# Substitutions in a minibinder against a DUF3887 domain

The surface covered by the binder on this DUF3887 domain-containing protein, from Cyanophyceae, combines the edge of a β-sheet with an adjoining, largely hydrophobic stretch of helices. The 86-residue minibinder pairs its second strand with that edge, while its first helix, first strand and N-terminal loop cover the surrounding surface. Every structure and binding outcome described here is a computational prediction, and none has been measured.

Target sequence: MKSTPSNQPEQSVQKTFTNLINALEQNNYTNFISQGNPAFKEGLTKQIFTHVSEQLAPRLKKGYSSVFLTKLNQQGYQVYLWKLSFKDGSDDIVARLSLKDAKVAGFWLN

Starting binder sequence: NSLGEYQPLRWKVKYKDKDGKEVEEGGGVVVPKISEEEAREIARRIARNYLRSLKKKTDEDPEVTVEYEIGGEKRVVKLRTEDLNQ

Folding the sequences together gives this model.
Amino acid sequence: MKSTPSNQPEQSVQKTFTNLINALEQNNYTNFISQGNPAFKEGLTKQIFTHVSEQLAPRLKKGYSSVFLTKLNQQGYQVYLWKLSFKDGSDDIVARLSLKDAKVAGFWLN
Amino acid sequence: NSLGEYQPLRWKVKYKDKDGKEVEEGGGVVVPKISEEEAREIARRIARNYLRSLKKKTDEDPEVTVEYEIGGEKRVVKLRTEDLNQ
């Protein structure tokens, strides 16, 4: 049987993902954590965010594309995956967004 | 390799709400390579935030547990009211 992932997530989820990536590109900590639950906001310090942003923003600014991969249900959380591809030829990254009650519980890049 | 030195930090916050119901909230972020003490301080920050919120809602002495995982190793932090700093 052919596995067919959704072409795109709900618009609100795609908007949340885009806002997170834009915040990383623009080094905007406040916007990055704005949709987080309390643990997310406390767990990601400005210092940690800035380190990640400084490493990733140059690659984002040189050009990137995102492709939605799939949605998962895990332990009551809605988990969404995108592939990020970079025009500078560097390795692809998988972005993982974990949501519950319309709040960001986790966001990982690997 | 832009993110090869980064790793997931995962956590699970456990506490009893004002009605005595067990609550568990999972989450996480990617972090740079950090020391075990730095990861523990992140978990303590999370625990303090939840503890302060619970203290406003109950006369009982609440306790918040944060289980966290970094580098494949699981750790635990527990805080009670006496652990809050002004």

Each variant is built on, and compared with, the best design so far, called the working design.

## The strand pairing and its surroundings

The first variant combines V30I and Y50L. Binder Val30 forms a backbone hydrogen bond with target Phe107, and binder Tyr50, in the first helix, rests on target Pro38 and Ala39. The model indicates impaired binding, and neither substitution is kept. No reliable complex emerges. Loss of the aromatic ring or crowding beside the paired strand could be responsible, but the two cannot be separated.

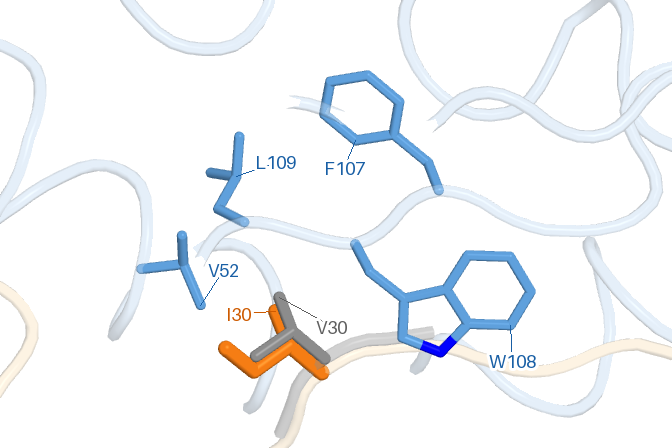
V30I, with the old side chain in gray, the new one in orange, and target Val52, Phe107, Trp108 and Leu109 in blue. Here and below, any dashes link polar atoms that lie close in one sampled model; the text goes by what most predictions agree on, which may be fewer bonds.

E73I replaces a glutamate in the binder's fourth strand that has no stable contact with the target. If it is made, predicted binding goes up, so it enters the working design. Ile73 also stays off the target, although binder Asn49 gains a hydrogen bond to target Glu42. The benefit is probably indirect, perhaps because β-branched isoleucine suits a strand.

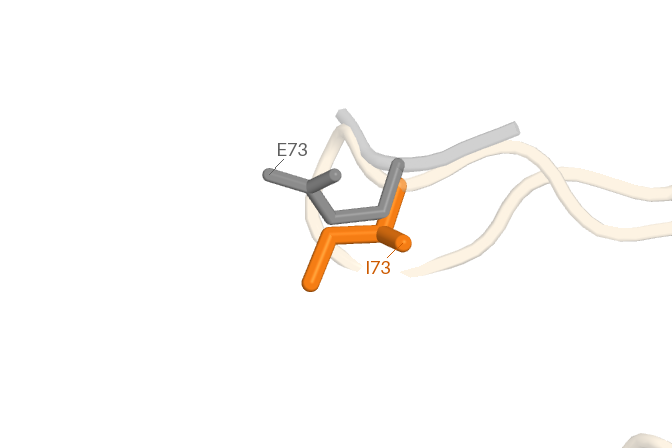
E73I, with no target residue near enough to be drawn.

G28V adds a side chain in the binder's second strand, where Gly28 hydrogen-bonds to the backbone of target Ala105 and Phe107. When it is applied, binding is expected to weaken greatly, and glycine stays. The binder can no longer be placed with confidence, suggesting that the paired strands leave no room for valine.

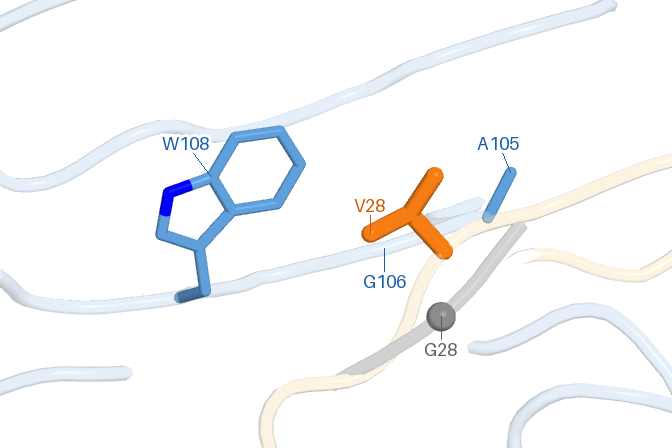
G28V beside target Ala105, Gly106 and Trp108.

P8Y replaces a proline in the binder's first strand that only grazes target Trp108. Relative to the working design, computed binding deteriorates, and the variant is set aside. Tyr8 lies against target Trp108 and Asn110, but binder Leu9 loses its backbone hydrogen bond to that tryptophan, and binder Tyr6 leaves target Gln55. The new ring may gain its contacts by displacing its neighbours.

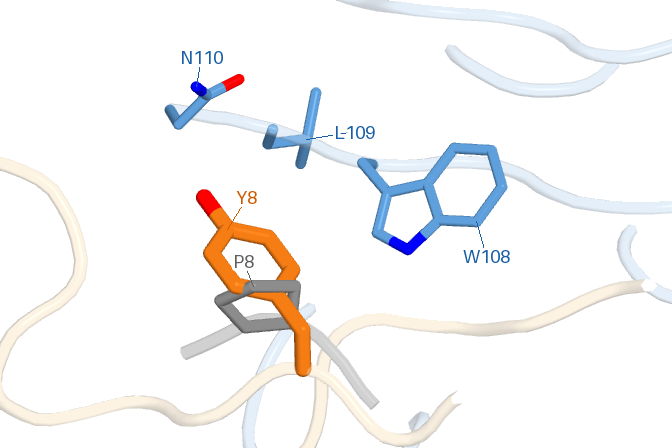
P8Y beside target Trp108, Leu109 and Asn110.

G27V alters a second-strand glycine that lightly contacts target Ala105 and Trp108. Swapping in valine is predicted to leave a much weaker binder, so Gly27 is retained. No dependable binding mode is found; as at position 28, a branched side chain probably obstructs close approach.

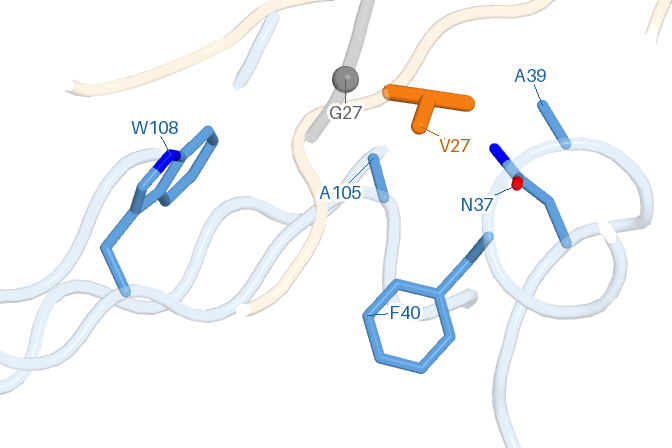
G27V among target Asn37, Ala39, Phe40, Ala105 and Trp108.

G26R changes the preceding binder glycine, whose backbone hydrogen-bonds to target Tyr77. The model gives greatly improved binding, and the substitution is carried forward. Arg26 keeps that bond, lies against target Gln75 and Tyr77, and hydrogen-bonds to the glutamine, while binder Asn49 loses its bond to target Glu42. Either the added contact or a less flexible strand could explain the gain.

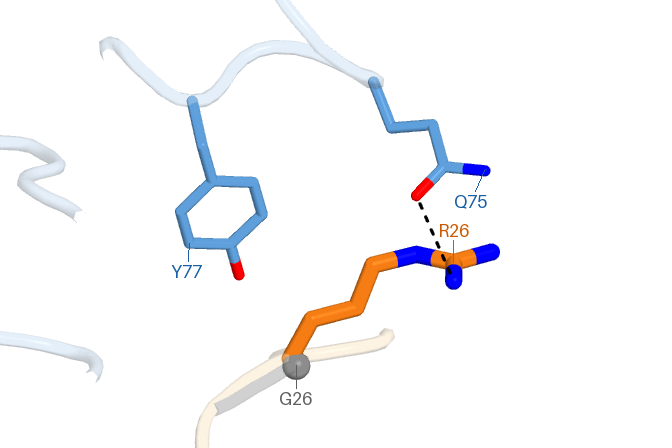
G26R beside target Gln75 and Tyr77.

## Side chains of the binder's sheet

W11L shrinks a first-strand tryptophan that covers target Ala39, Phe40 and Gly43. With this substitution, predicted binding falls sharply, and it is rejected. The modelled complex becomes uncertain, plausibly because leucine cannot span the helical surface reached by the broad indole ring.

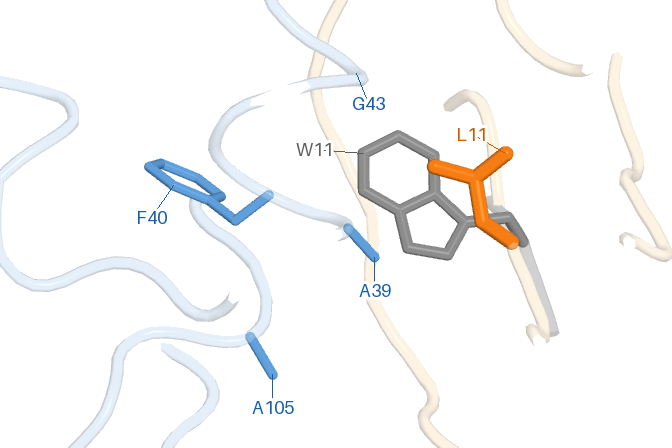
W11L facing target Ala39, Phe40, Gly43 and Ala105.

L9M lies in the same strand, where binder Leu9 hydrogen-bonds through its backbone to target Trp108. When it is applied, binding is expected to remain about the same, and leucine stays. Met9 preserves the bond, although binder Trp11 loses contact with target Phe40. A main-chain interaction presumably tolerates such a modest side-chain exchange.

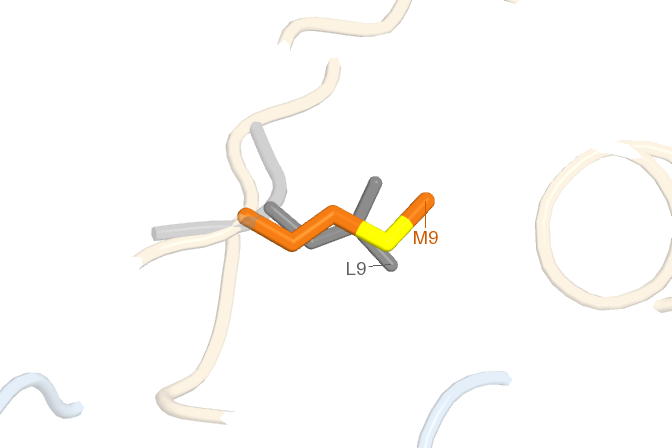
L9M, with no target residue within drawing distance.

V29F enlarges a second-strand valine that sits against target Phe40 and Leu44. Computed binding is essentially unchanged from the working design, which keeps Val29. Phe29 reaches target Phe32, Leu44, Ile48, Val52 and Phe107, and its backbone bonds to target Trp108. Other contacts rearrange, and the backbone bonds from binder Val30 to target Phe107 and from binder Arg26 to target Tyr77 disappear. Wider hydrophobic contact appears to be offset by disturbed strand pairing.

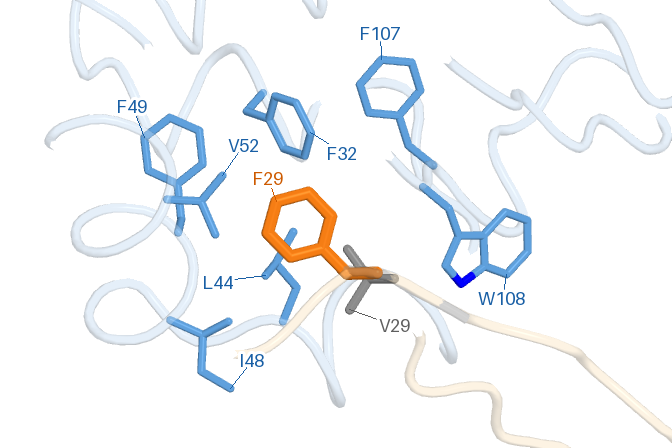
V29F among target Phe32, Leu44, Ile48, Phe49, Val52, Phe107 and Trp108.

R26A truncates the binder arginine that engages target Gln75 and Tyr77. Swapping in alanine is predicted to give about as good a binder, and arginine is kept. Ala26 loses the glutamine but retains both the backbone bond and the contact with the tyrosine, while binder Arg45 gains a salt bridge to target Glu42. The advantage over glycine therefore probably comes from touching Tyr77 or steadying the strand, with little need for the charged tip.

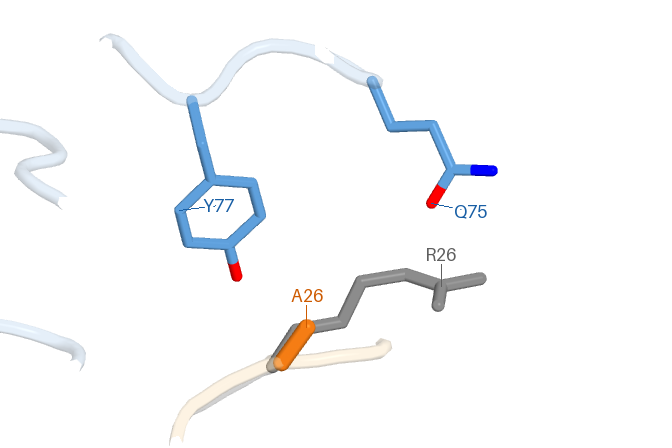
R26A beside target Gln75 and Tyr77.

## The binder's first helix and the adjacent strands

I46V removes one carbon from a helical isoleucine that contacts target Ala39, Glu42 and Gly43. The model reports severely impaired binding, so Ile46 remains. No trustworthy arrangement is obtained. Because alanine and glycine project so little from the target helix, the binder may need the full reach of isoleucine.

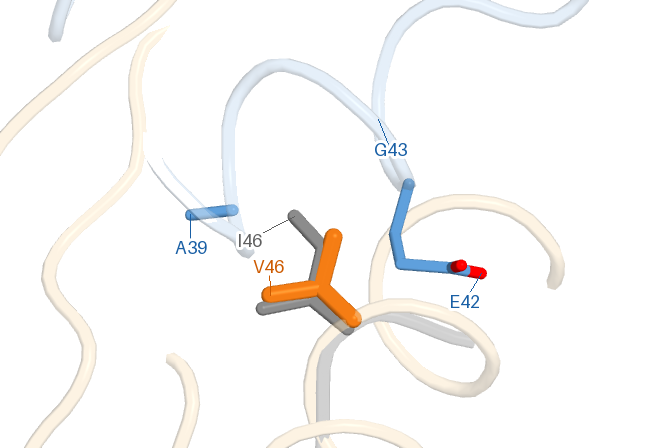
I46V facing target Ala39, Glu42 and Gly43.

I42W lies a helical turn earlier, where binder Ile42 meets target Gly43 and Ile48. If tryptophan is introduced, predicted binding drops steeply, and the variant is discarded. The model cannot settle on a complex, possibly because the large, rigid ring does not fit between the helices.

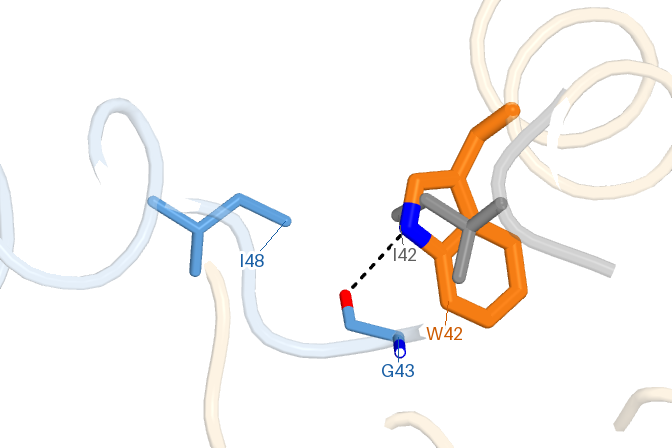
I42W facing target Gly43 and Ile48.

I42H puts a smaller, polar ring in place of the same isoleucine, opposite target Gly43 and Ile48. When it is applied, binding is expected to weaken greatly, and it is not adopted. The binder's placement is again unreliable. Ring shape may be the shared difficulty, compounded here by the cost of burying polar atoms.

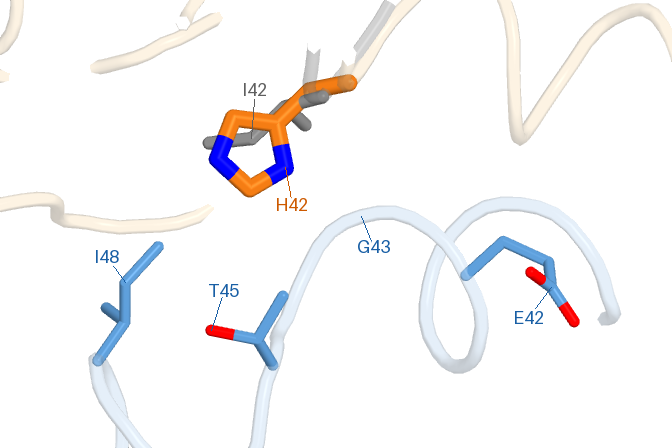
I42H near target Glu42, Gly43, Thr45 and Ile48.

The next variant pairs R26A with V29L, changing the binder arginine at target Gln75 and Tyr77 and the binder valine at target Phe40 and Leu44. Relative to the working design, computed binding deteriorates, and neither is kept. Ala26 again loses only the glutamine, Leu29 touches the same residues as valine, and binder Tyr50 loses a hydrogen bond to the backbone of target Ala39. Since R26A alone is neutral, V29L or the combination is the likely cause. Size alone cannot explain this, as phenylalanine is tolerated.

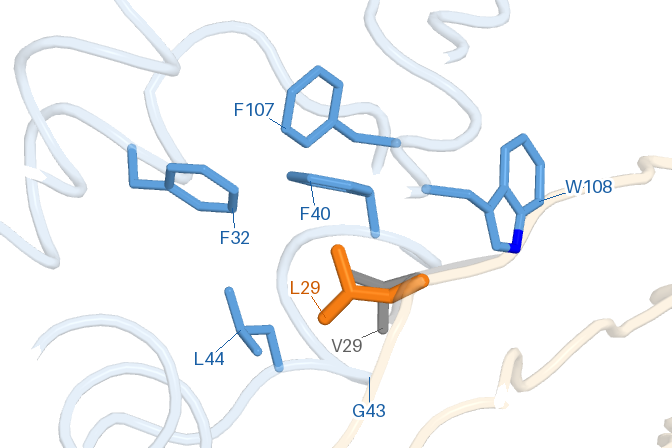
V29L among target Phe32, Phe40, Gly43, Leu44, Phe107 and Trp108.

I42M gives an unbranched side chain to the helical position that contacts target Gly43 and Ile48. Swapping in methionine is predicted to yield a stronger binder, which becomes the working design. Met42 keeps both contacts and adds target Leu44. Binder Arg10 and Val29 gain target Trp108 and Phe32, respectively, while binder Trp11 and Ile46 lose target Gly43 and Glu42. A flexible hydrophobic chain seems to fit where neither ring does.

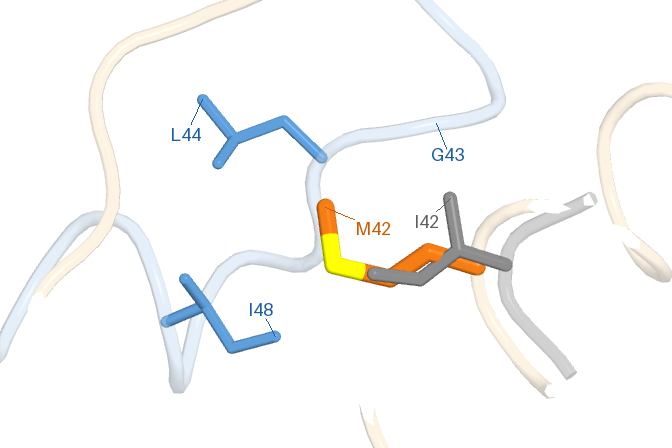
I42M facing target Gly43, Leu44 and Ile48.

W11M replaces the binder tryptophan, now resting on target Ala39 and Phe40. The model indicates greatly impaired binding, and Trp11 stays. No credible complex is produced. Together with the leucine variant, this suggests that hydrophobicity alone cannot replace the large, flat ring.

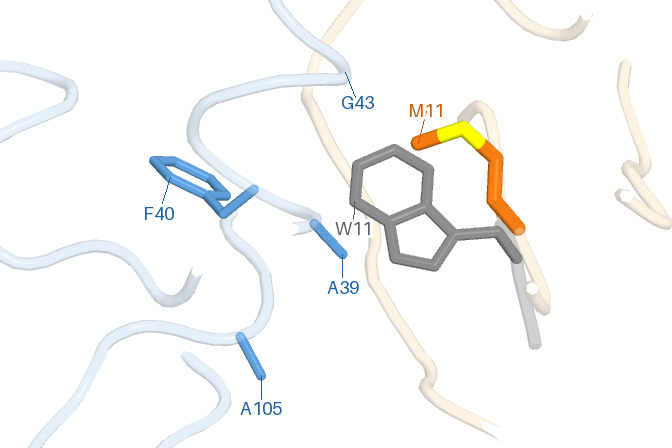
W11M facing target Ala39, Phe40, Gly43 and Ala105.

## The periphery and the N-terminal loop

E36L changes a glutamate in the binder's first helix that makes no persistent target contact. If it is made, predicted binding stays about level, and the working design is unchanged. Leu36 likewise fails to engage the target, which probably explains the neutral result.

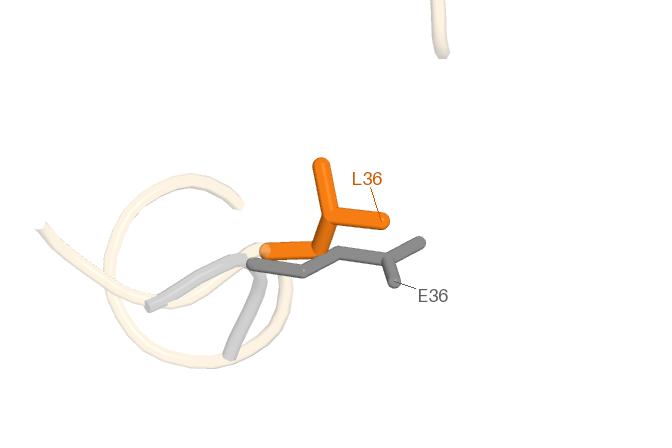
E36L, with no target residue close enough to appear.

Y6L is then combined with E36L. Binder Glu36 is off the interface, whereas Tyr6, in the binder's N-terminal loop, touches target Val52 and Gln55 and hydrogen-bonds to the backbone of target Gln55 and Leu56. When both are applied, binding is expected to strengthen, and both are kept. Leu6 gives up the hydrogen bonds but nestles against all three residues, and Leu36 remains uninvolved. Binder Ser2 gains hydrogen bonds to target Arg59 and Asp91. Because E36L alone is neutral, Y6L probably supplies the gain, perhaps by seating the loop better on a hydrophobic patch.

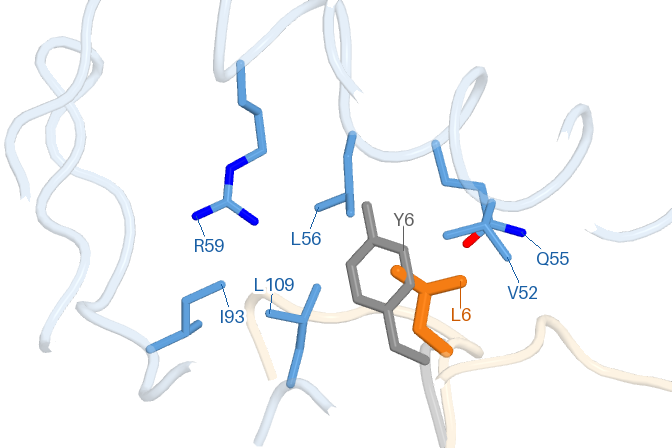
Y6L among target Val52, Gln55, Leu56, Arg59, Ile93 and Leu109.

## The interface as a whole

The best design carries Y6L, G26R, E36L, I42M and E73I. Its interface is modelled with confidence, and its predicted binding is far better than that of the start.

Final binder sequence: NSLGELQPLRWKVKYKDKDGKEVEERGGVVVPKISLEEAREMARRIARNYLRSLKKKTDEDPEVTVEYEIGGIKRVVKLRTEDLNQ

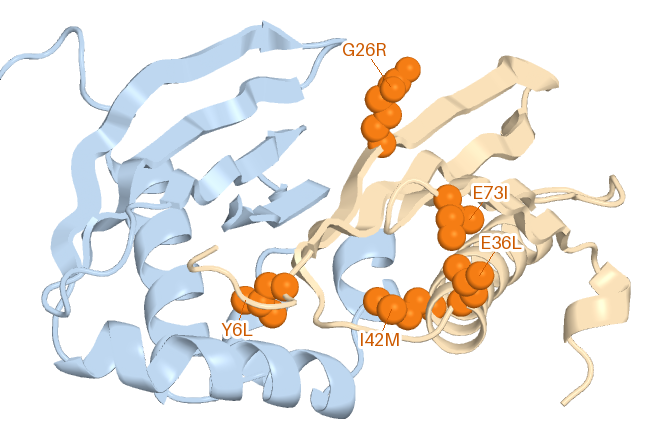
The final complex, with the target in pale blue, the binder in pale orange, and side chains that differ from the start as orange spheres.

The predictions favor a binder whose residues 28 and 30 pair through their backbones with the target edge at Ala105 and Phe107. Glycine suits binder positions 27 and 28, whereas position 26 benefits from a side chain against target Tyr77, even one as small as alanine. Position 29 accepts valine or phenylalanine.

Across the target surface from Pro38 to Ile48, they favor a broad tryptophan at binder position 11, a flexible methionine at 42 and isoleucine at 46, with less certain support for Tyr50. Leucine at binder position 6 suits the patch at target Val52 and Leu56, and isoleucine at binder position 73 appears to help from outside the interface.

The largest predicted penalties, and so the changes to avoid, are valine at 27 or 28, tryptophan or histidine at 42, and smaller side chains at 11 or 46. Added aromatic contact, as at 8 or 29, brings no predicted gain when backbone hydrogen bonds are lost in exchange.